Side-chain choices in a minibinder for a GLPGLI family protein

A binding site made largely of loops poses a chemical problem: a partner must cover exposed hydrophobic side chains while satisfying the charges and backbone groups scattered among them. Here the site belongs to a GLPGLI family protein from Bacteroidota, and the partner is a 65-residue minibinder.

Target sequence: MNTFKTLFLIIVSISLTSYSQQSNQIAEAFNLENAIMVDAPKLIDEPYNIMFNIETSENNTHYLVISMELNNNSYFVSPNAKRAFKGKFYMDLGSYKDSDFDGTIIENPLSVEEVDMHPFINGTVNWVRENTTYKQALKVKSTDNFEVFGRIQFTIEPRCTLEDIPFAITCKDGVLKISSPKC

Starting binder sequence: DNLLGKFFEFKNGKVRVRIKVLDVDEDKKELYAYVYINGKPDPVDLTFKEFKELLEKAKEYVKSQ

Backbone model:
């Protein structure tokens, strides 16, 4: 008896997972009357464009610059949303001795907090609905050539997909460059 | 099918609630979901217990409408 992988699959509930016996146990474990599982709407093509750049200020501060262009009335949650949840616009840099983020992300234009009084969920969300630029100062800790990796994560609406976009920052002969397969 | 591409839906003639799970952390028994009430989204992080409770709350809400 070994077709069940973990209790986790039972908890991921009535929406079907990869494979059969675990899906049946999930439906039974949650006992959800009147719930039906429906397919998500067909995906919206190209709900956003993302662009990466490195800017260097007059005082030699390096900035990772992310430009979000939104298409088809798409929108996402700002990194500045105060309520804690996954899927806000989030930038992560791996743990490297050569470079790190310095300080907080700068959002321009700044998102506005929206209060939403759901019957059984109350909270605020900063929805980003217009083209927005993010700047993140970088701390460069090495004079050597190096390469460091990071990612950007966010949920894009109305497609309702969790995006995960890798990027690389390279330093060669003192020149910082950024690349990503998405751009 | 993959649960990460589907909605749990509760509805009647007046209201529709949809809940989509976008990520699951099996080690921490936590998940990330979007709740829609008549199309208006709200993101939430939930433990598995809280998710079960949310589904029951959505069911009761629709019944009360």
């Amino acid at each position: 008896m070994n077709t069940f992988k973990t209790l986790f699959l039972i908890i991921v509930s009535i929406s079907l997972t990869s494979y059969s016996q675990q899906s049946n146990q999930i439906a039974e474990a949650f006992n959800l009357e009147n719930a039906i599982m429906v397919d998500a709407p067909k995906l919206i093509d190209e709900p956003y464009n993302i662009m990466f750049n490195i800017e260097t200020s007059e005082n030699n501060t390096h900035y990772l610059v992310i430009s979000m262009e939104l298409n088809n009335n798409s929108y996402f949650v700002s990194p500045n949303a105060k309520r804690a949840f996954k899927g806000k616009f989030y930038m992560d840099l791996g743990s490297y001795k050569d470079s790190d983020f310095d300080g907080t992300i700068i959002e321009n234009p700044l998102s506005v907090e929206e209060v939403d009084m759901h019957p059984f969920i109350n909270g605020t969300v900063n929805w980003v609905r217009e083209n927005t630029t993010y700047k993140q100062a970088l701390k460069v800790k090495s004079t050597d050539n190096f390469e460091v990796f990071g990612r950007i994560q966010f949920t894009i609406e109305p497609r309702c997909t969790l995006e995960d976009i890798p990027f690389a920052i390279t330093c060669k002969d003192g020149v910082l460059k950024i690349s990503s397969p998405k751009c | 099918d993959n649960l990460l591409g589907k909605f749990f839906e509760f509805k009647n003639g007046k209201v529709r609630v949809r809940i989509k799970v976008l990520d699951v952390d099996e080690d921490k028994k936590e998940l990330y979901a979007y709740v829609y009430i008549n199309g208006k989204p709200d993101p939430v992080d939930l433990t598995f217990k809280e998710f079960k409770e949310l589904l029951e709350k959505a069911k009761e809400y629709v019944k009360s409408q």

All structures and binding effects described here are computed rather than measured. Each candidate is made from, and compared with, the working design, meaning the best binder so far. Mutations always refer to the binder.

1. F48Y adds a hydroxyl to a helix residue that only grazes target F30. If this mutation is made, the binder is predicted to bind about equally well. Y48 rests against target F30, but the closer contact brings no evident benefit, and F48 stays.

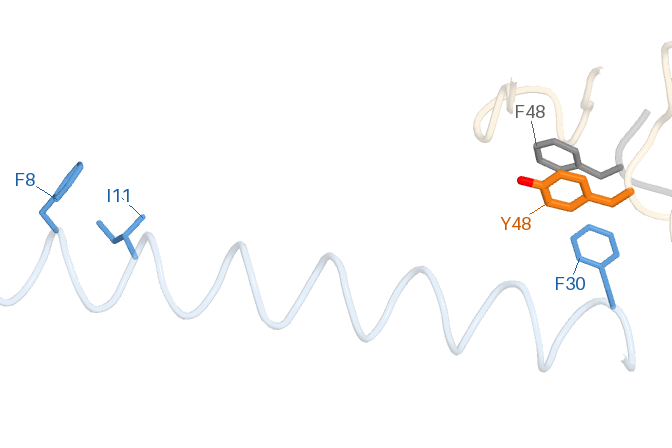
F48Y near target F8, I11 and F30, with the old side chain gray, the new one orange and target residues blue. The close-ups each come from a single predicted structure, whose polar contacts are dashed; the discussion ignores those that don't recur across predictions.

2. K20Y replaces a second-strand lysine that lies against target C160 and hydrogen-bonds to its backbone. In the modelled complex, this is an affinity-reducing change. Y20 keeps the packing but loses the hydrogen bond, which probably accounts for the decline.

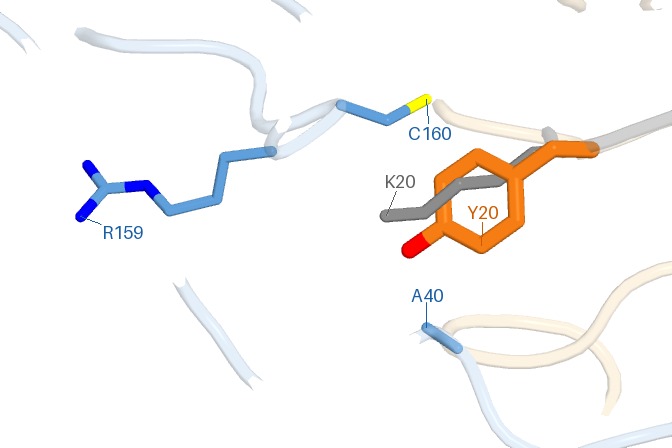
K20Y beside target A40, R159 and C160.

3. L3F+F51H+Y61R alters a loop leucine that brushes target I26 and two helix aromatics, F51 against target F30 and Y61 against target P119 and F120. As a variant of the working design, it is predicted to be a far weaker binder. No reliable bound arrangement emerges. Putting polar groups on hydrophobic patches is a plausible cause, though the individual effects cannot be separated.

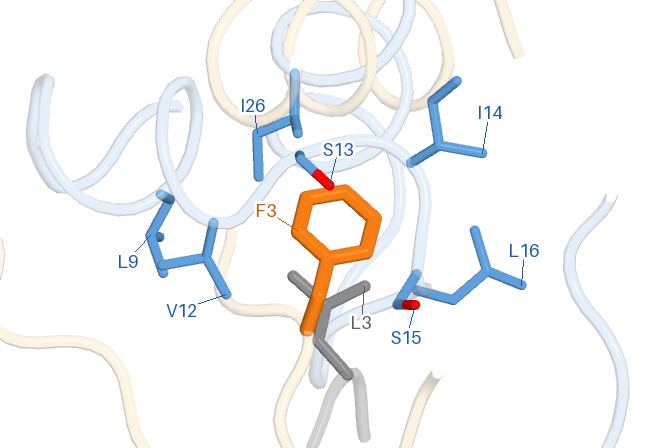
L3F overlaid on the earlier pose, near target L9, V12, L16 and I26.

4. P43Y changes a fourth-strand proline that sits against target F85 and W127 while its backbone hydrogen-bonds to target R83. Judged against the working design, it confers greatly diminished predicted binding. The binder's placement becomes uncertain, suggesting that this aromatic surface needs proline's compact ring or its hold on the backbone.

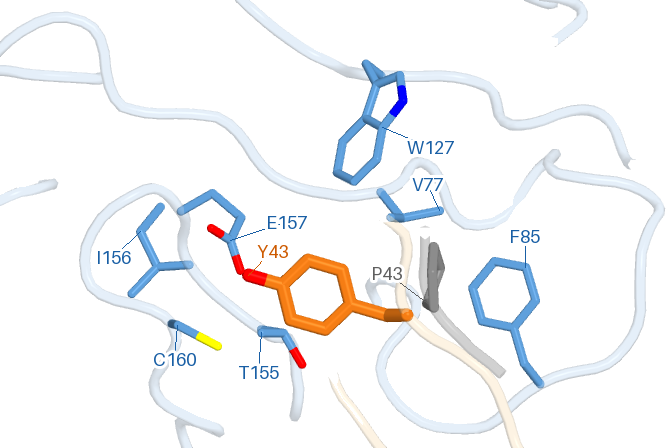
P43Y overlaid on the earlier pose, among target V77, F85, W127 and T155.

5. L3K+Y32N+P41Y changes three sites. L3 skims target I26, and P41 contacts target Y75 and W127. Y32, in the third strand, lies against target K86, G87 and L162, hydrogen-bonding to target T155 and the K86 backbone. Bearing these substitutions, the binder is expected to bind far less strongly. Its contacts cannot be assigned with confidence. Asparagine may be too short to maintain the Y32 network, but the other mutations could also be responsible.

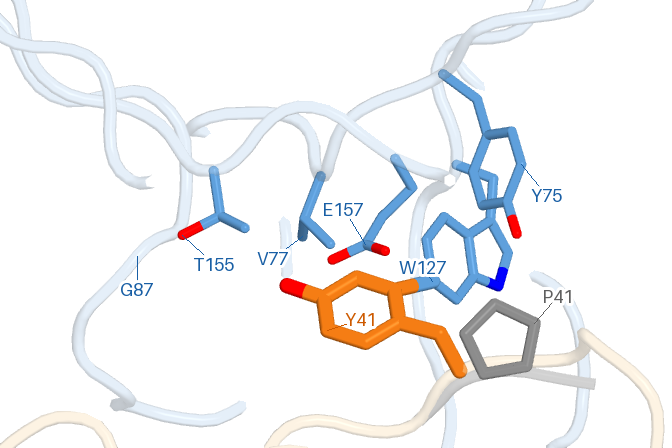
P41Y among target Y75, V77, W127 and E157.

6. P43E puts a carboxylate in place of the proline that meets target R83, F85 and W127. This candidate should, by prediction, bind far less avidly than the working design. No dependable complex results. Since tyrosine and glutamate both fare badly, the loss of proline itself is the likely cause.

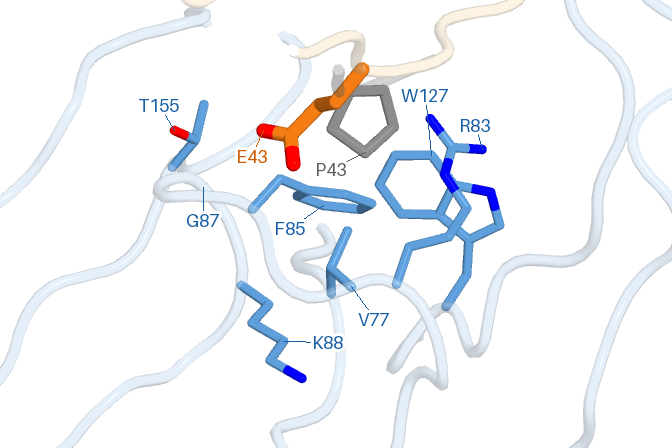
P43E among target R83, F85, K88 and W127.

7. P41M places a flexible thioether where the fourth-strand proline touches target Y75 and W127. If it is made, the binder is predicted to bind far worse. The model settles on no clear arrangement, so hydrophobicity alone apparently cannot replace proline's shape and rigidity.

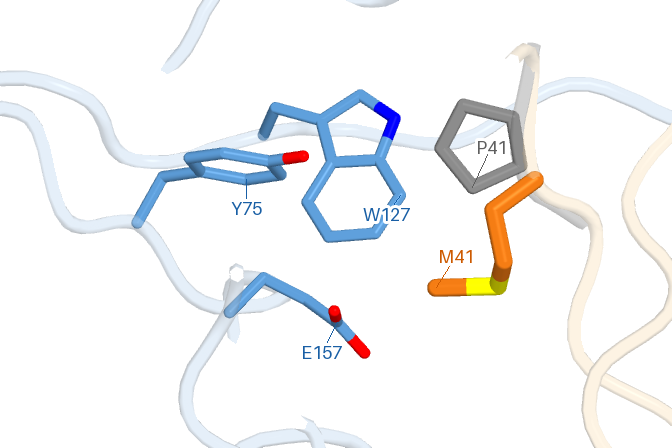
P41M beside target Y75, W127 and E157.

8. D42P replaces the aspartate between those prolines, which forms a salt bridge with target R83 and touches target I121. For the complex, this is computed to be a strongly affinity-reducing change. The bound geometry is unresolved. Proline cannot pair with arginine, and three consecutive prolines may also distort the strand.

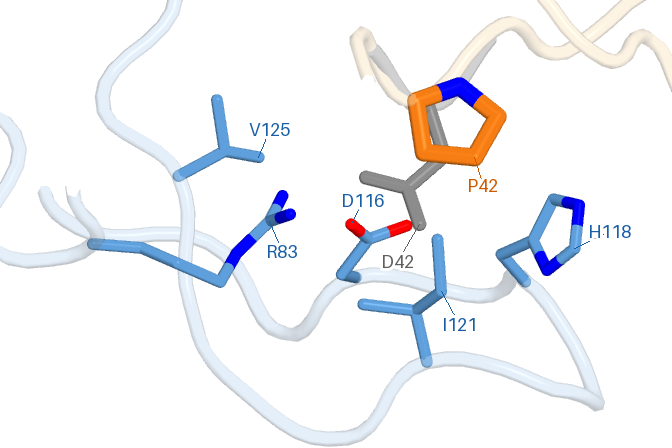
D42P among target R83, D116, H118 and I121.

9. E9S shortens a first-strand residue whose backbone hydrogen-bonds to that of target I36. The variant is predicted to be a much weaker binder than the working design, and it has no trustworthy placement. A backbone contact does not explain this, since serine could make the same bond.

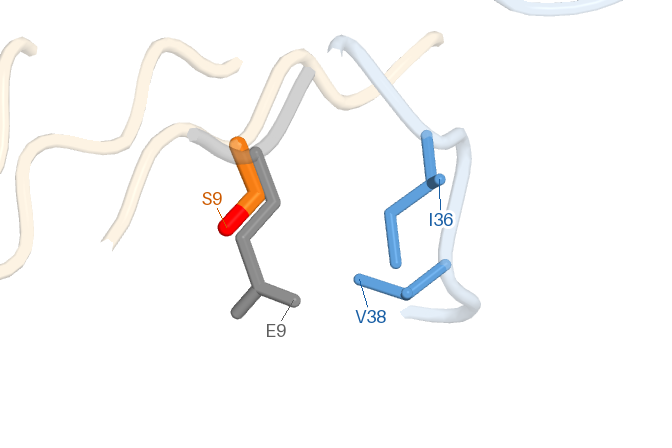
E9S overlaid on the earlier pose, beside target I36 and V38.

10. F10Y+V35E+K52A changes residues in the first strand, third strand and helix that contact target A35, I121 and F30, respectively. Compared with the working design, the combination confers sharply diminished predicted binding. No convincing interface forms. A carboxylate beside hydrophobic target I121 could be costly, although V35E is not tested alone.

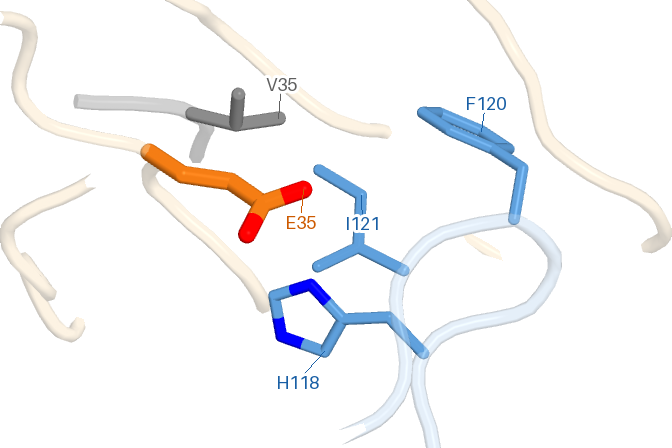
V35E overlaid on the earlier pose, near target H118, F120 and I121.

11. D45S alters a fourth-strand aspartate that lies against target F85 and K86 and hydrogen-bonds to the latter's backbone. With this substitution, the binder is expected to bind much less strongly. Its position on the target is uncertain, perhaps because the shorter, neutral serine is a poorer partner for that backbone.

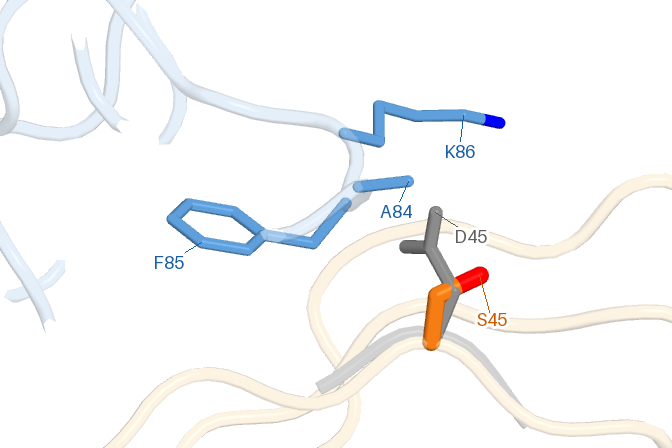
D45S overlaid on the earlier pose, beside target A84, F85 and K86.

12. K29E reverses the charge of a third-strand residue with no consistent target contact. The candidate is predicted to bind about as avidly as the working design. E29 reaches target Q25, but this contact seems peripheral, and the mutation is not kept.

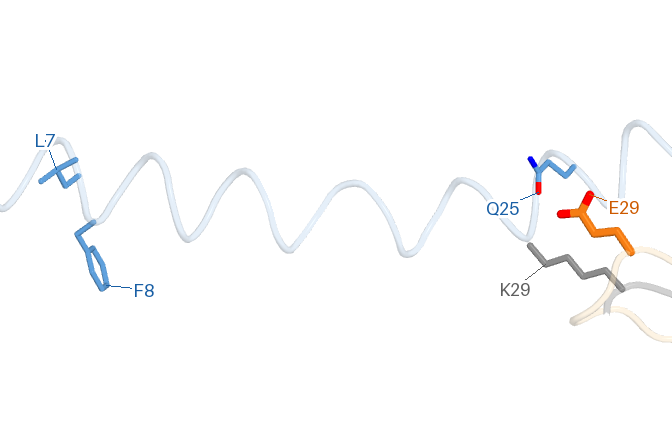
K29E near target L7, F8 and Q25.

13. Y61Q exchanges the helix tyrosine covering target P119 and F120 for an amide. If it is made, the binder is expected to bind far worse. No well-defined complex is obtained. An aromatic face probably suits these target rings better than a flexible polar chain, consistent with the candidate containing Y61R.

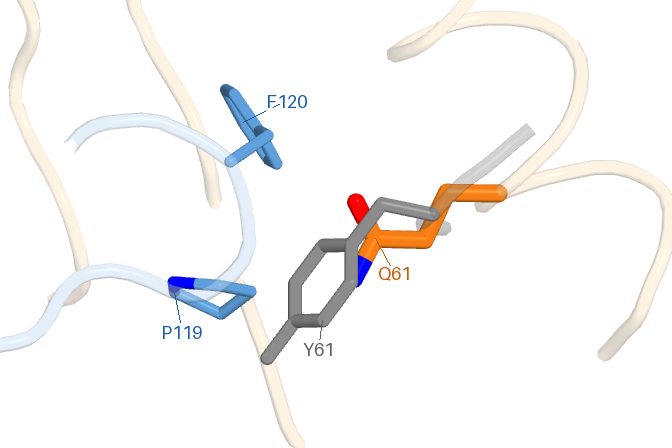
Y61Q overlaid on the earlier pose, beside target P119 and F120.

14. D23L replaces a second-strand aspartate that touches target K86 and L162 and forms a salt bridge with the lysine. For the modelled complex, the change greatly reduces affinity. The new contacts cannot be read reliably, but leucine has no charge to offer target K86, and the ion pair likely matters more than added hydrophobicity.

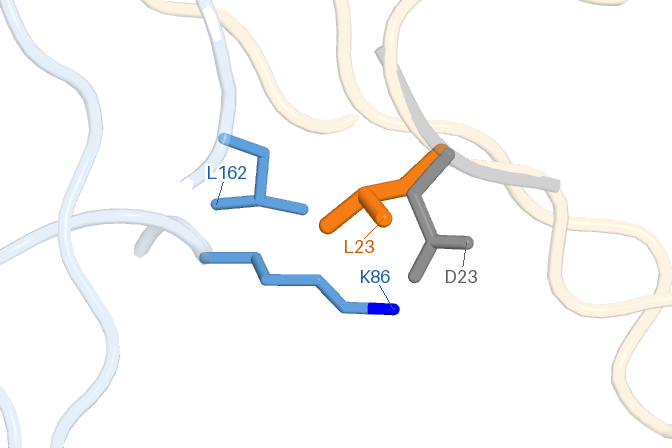
D23L overlaid on the earlier pose, beside target K86 and L162.

15. Y36K changes a third-strand tyrosine that hydrogen-bonds to target E157 and lies against both it and target C160. Judged against the working design, it confers greatly improved predicted binding. K36 forms a salt bridge with target E157 and still touches C160, so charge complementarity is the likely gain. Elsewhere, binder P41 and F48 gain packing with target E157 and F30, binder F7 and F8 lose it with target V38 and L32, and binder D42 nears the like charge of target D116. Y36K enters the working design.

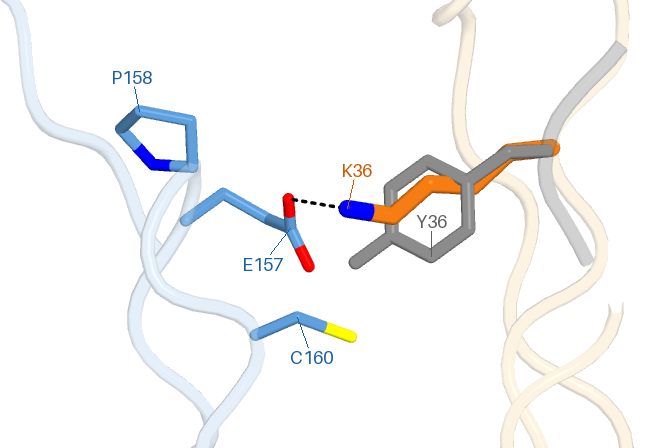
Y36K beside target E157, P158 and C160.

16. F7M+I37V+L55V alters three hydrophobic residues. In the working design, first-strand F7 only brushes target I36, M37 and D39, third-strand I37 contacts target H118 and F120, and helix residue L55 has no steady partner. Bearing these substitutions, the binder is predicted to bind more strongly. M7 packs against target V38 and pairs with its backbone, V37 adds target P119 to its contacts, and V55 meets target L32. Binder V17 also gains contact with target F120. Smaller or more flexible side chains may let the surfaces settle together, though no single mutation can be credited. All three are carried forward.

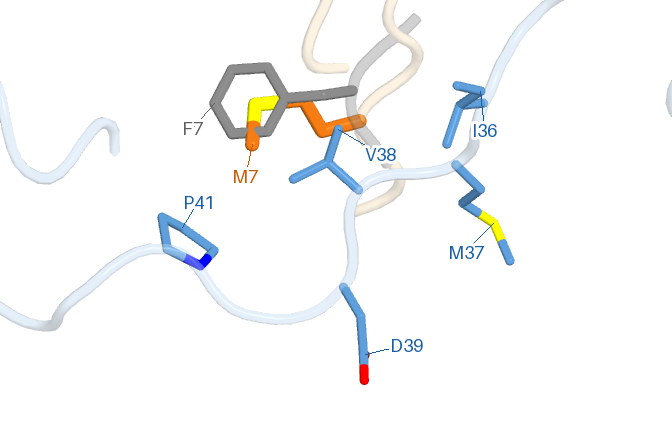
F7M among target I36, M37, V38, D39 and P41.

17. E9D removes a methylene from the glutamate that pairs with the backbone of target I36 and now also touches target V38. This binder is expected to bind less avidly than the working design. D9 keeps the backbone bond but loses the side-chain packing, and the backbone of binder K40 loses a hydrogen bond to target H118. Together with E9S, this suggests that glutamate's length or greater strand propensity matters beyond its charge. E9 stays.

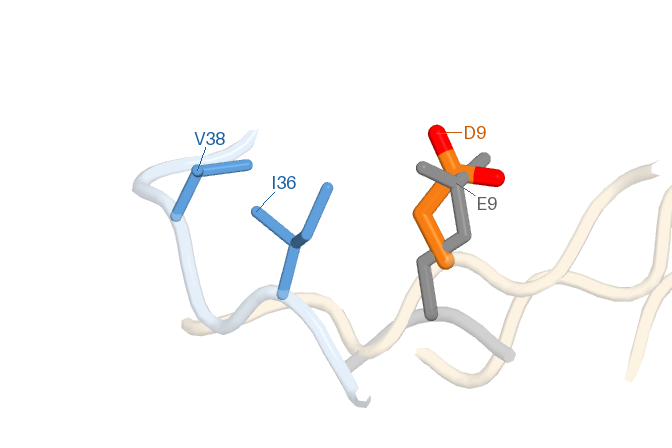
E9D beside target I36 and V38.

18. Y34M replaces a third-strand tyrosine set among target W127, T155, E157 and C160. If this mutation is made, the binder is predicted to bind better. M34 retains all these contacts except target T155, while binder D1 and D23 gain packing with target I26 and L162. Flexible methionine may fit more easily, although the contacts alone do not establish why. The mutation is kept.

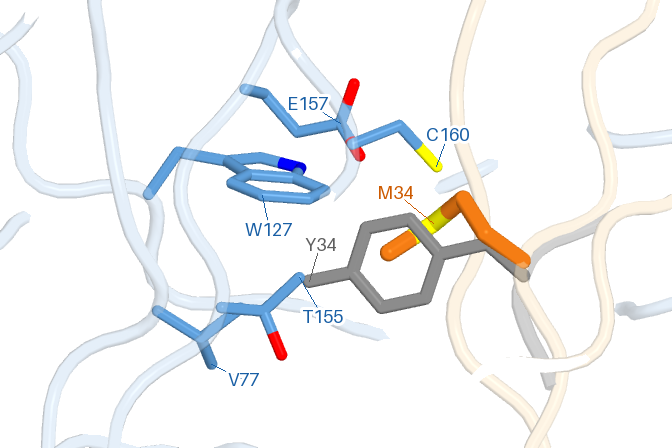
Y34M among target V77, W127, T155, E157 and C160.

The best design overall carries F7M+Y34M+Y36K+I37V+L55V. Its interface is modelled with confidence, and its predicted binding is far better than that of the starting binder.

Final binder sequence: DNLLGKMFEFKNGKVRVRIKVLDVDEDKKELYAMVKVNGKPDPVDLTFKEFKELVEKAKEYVKSQ

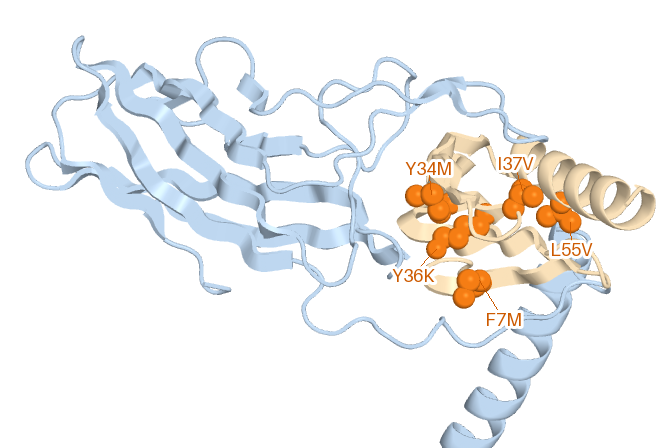
The whole final complex, with the target pale blue, the binder pale orange and side chains that differ from the start as orange spheres.

Against this target, the predictions favor matched charges: binder K36 for target E157, binder D23 for target K86, and binder D42 for target R83. They also favor binder K20 and D45, whose side chains hydrogen-bond to the target backbone, and a full-length glutamate at binder position 9, where the two backbones pair.

The preferred packing uses prolines at binder positions 41 and 43 against target Y75, F85 and W127, tyrosine at 61 over target P119 and F120, and methionine at 34 beside target W127 and C160. Binder M7, V37 and V55 are supported as a group. Keeping binder Y32, V35 and F51 is prudent, though the evidence comes only from combined mutations. The changes to avoid are replacing the interface prolines, removing paired charges, shortening the side chains at positions 9 and 45, and putting polar chains on the target's hydrophobic patches.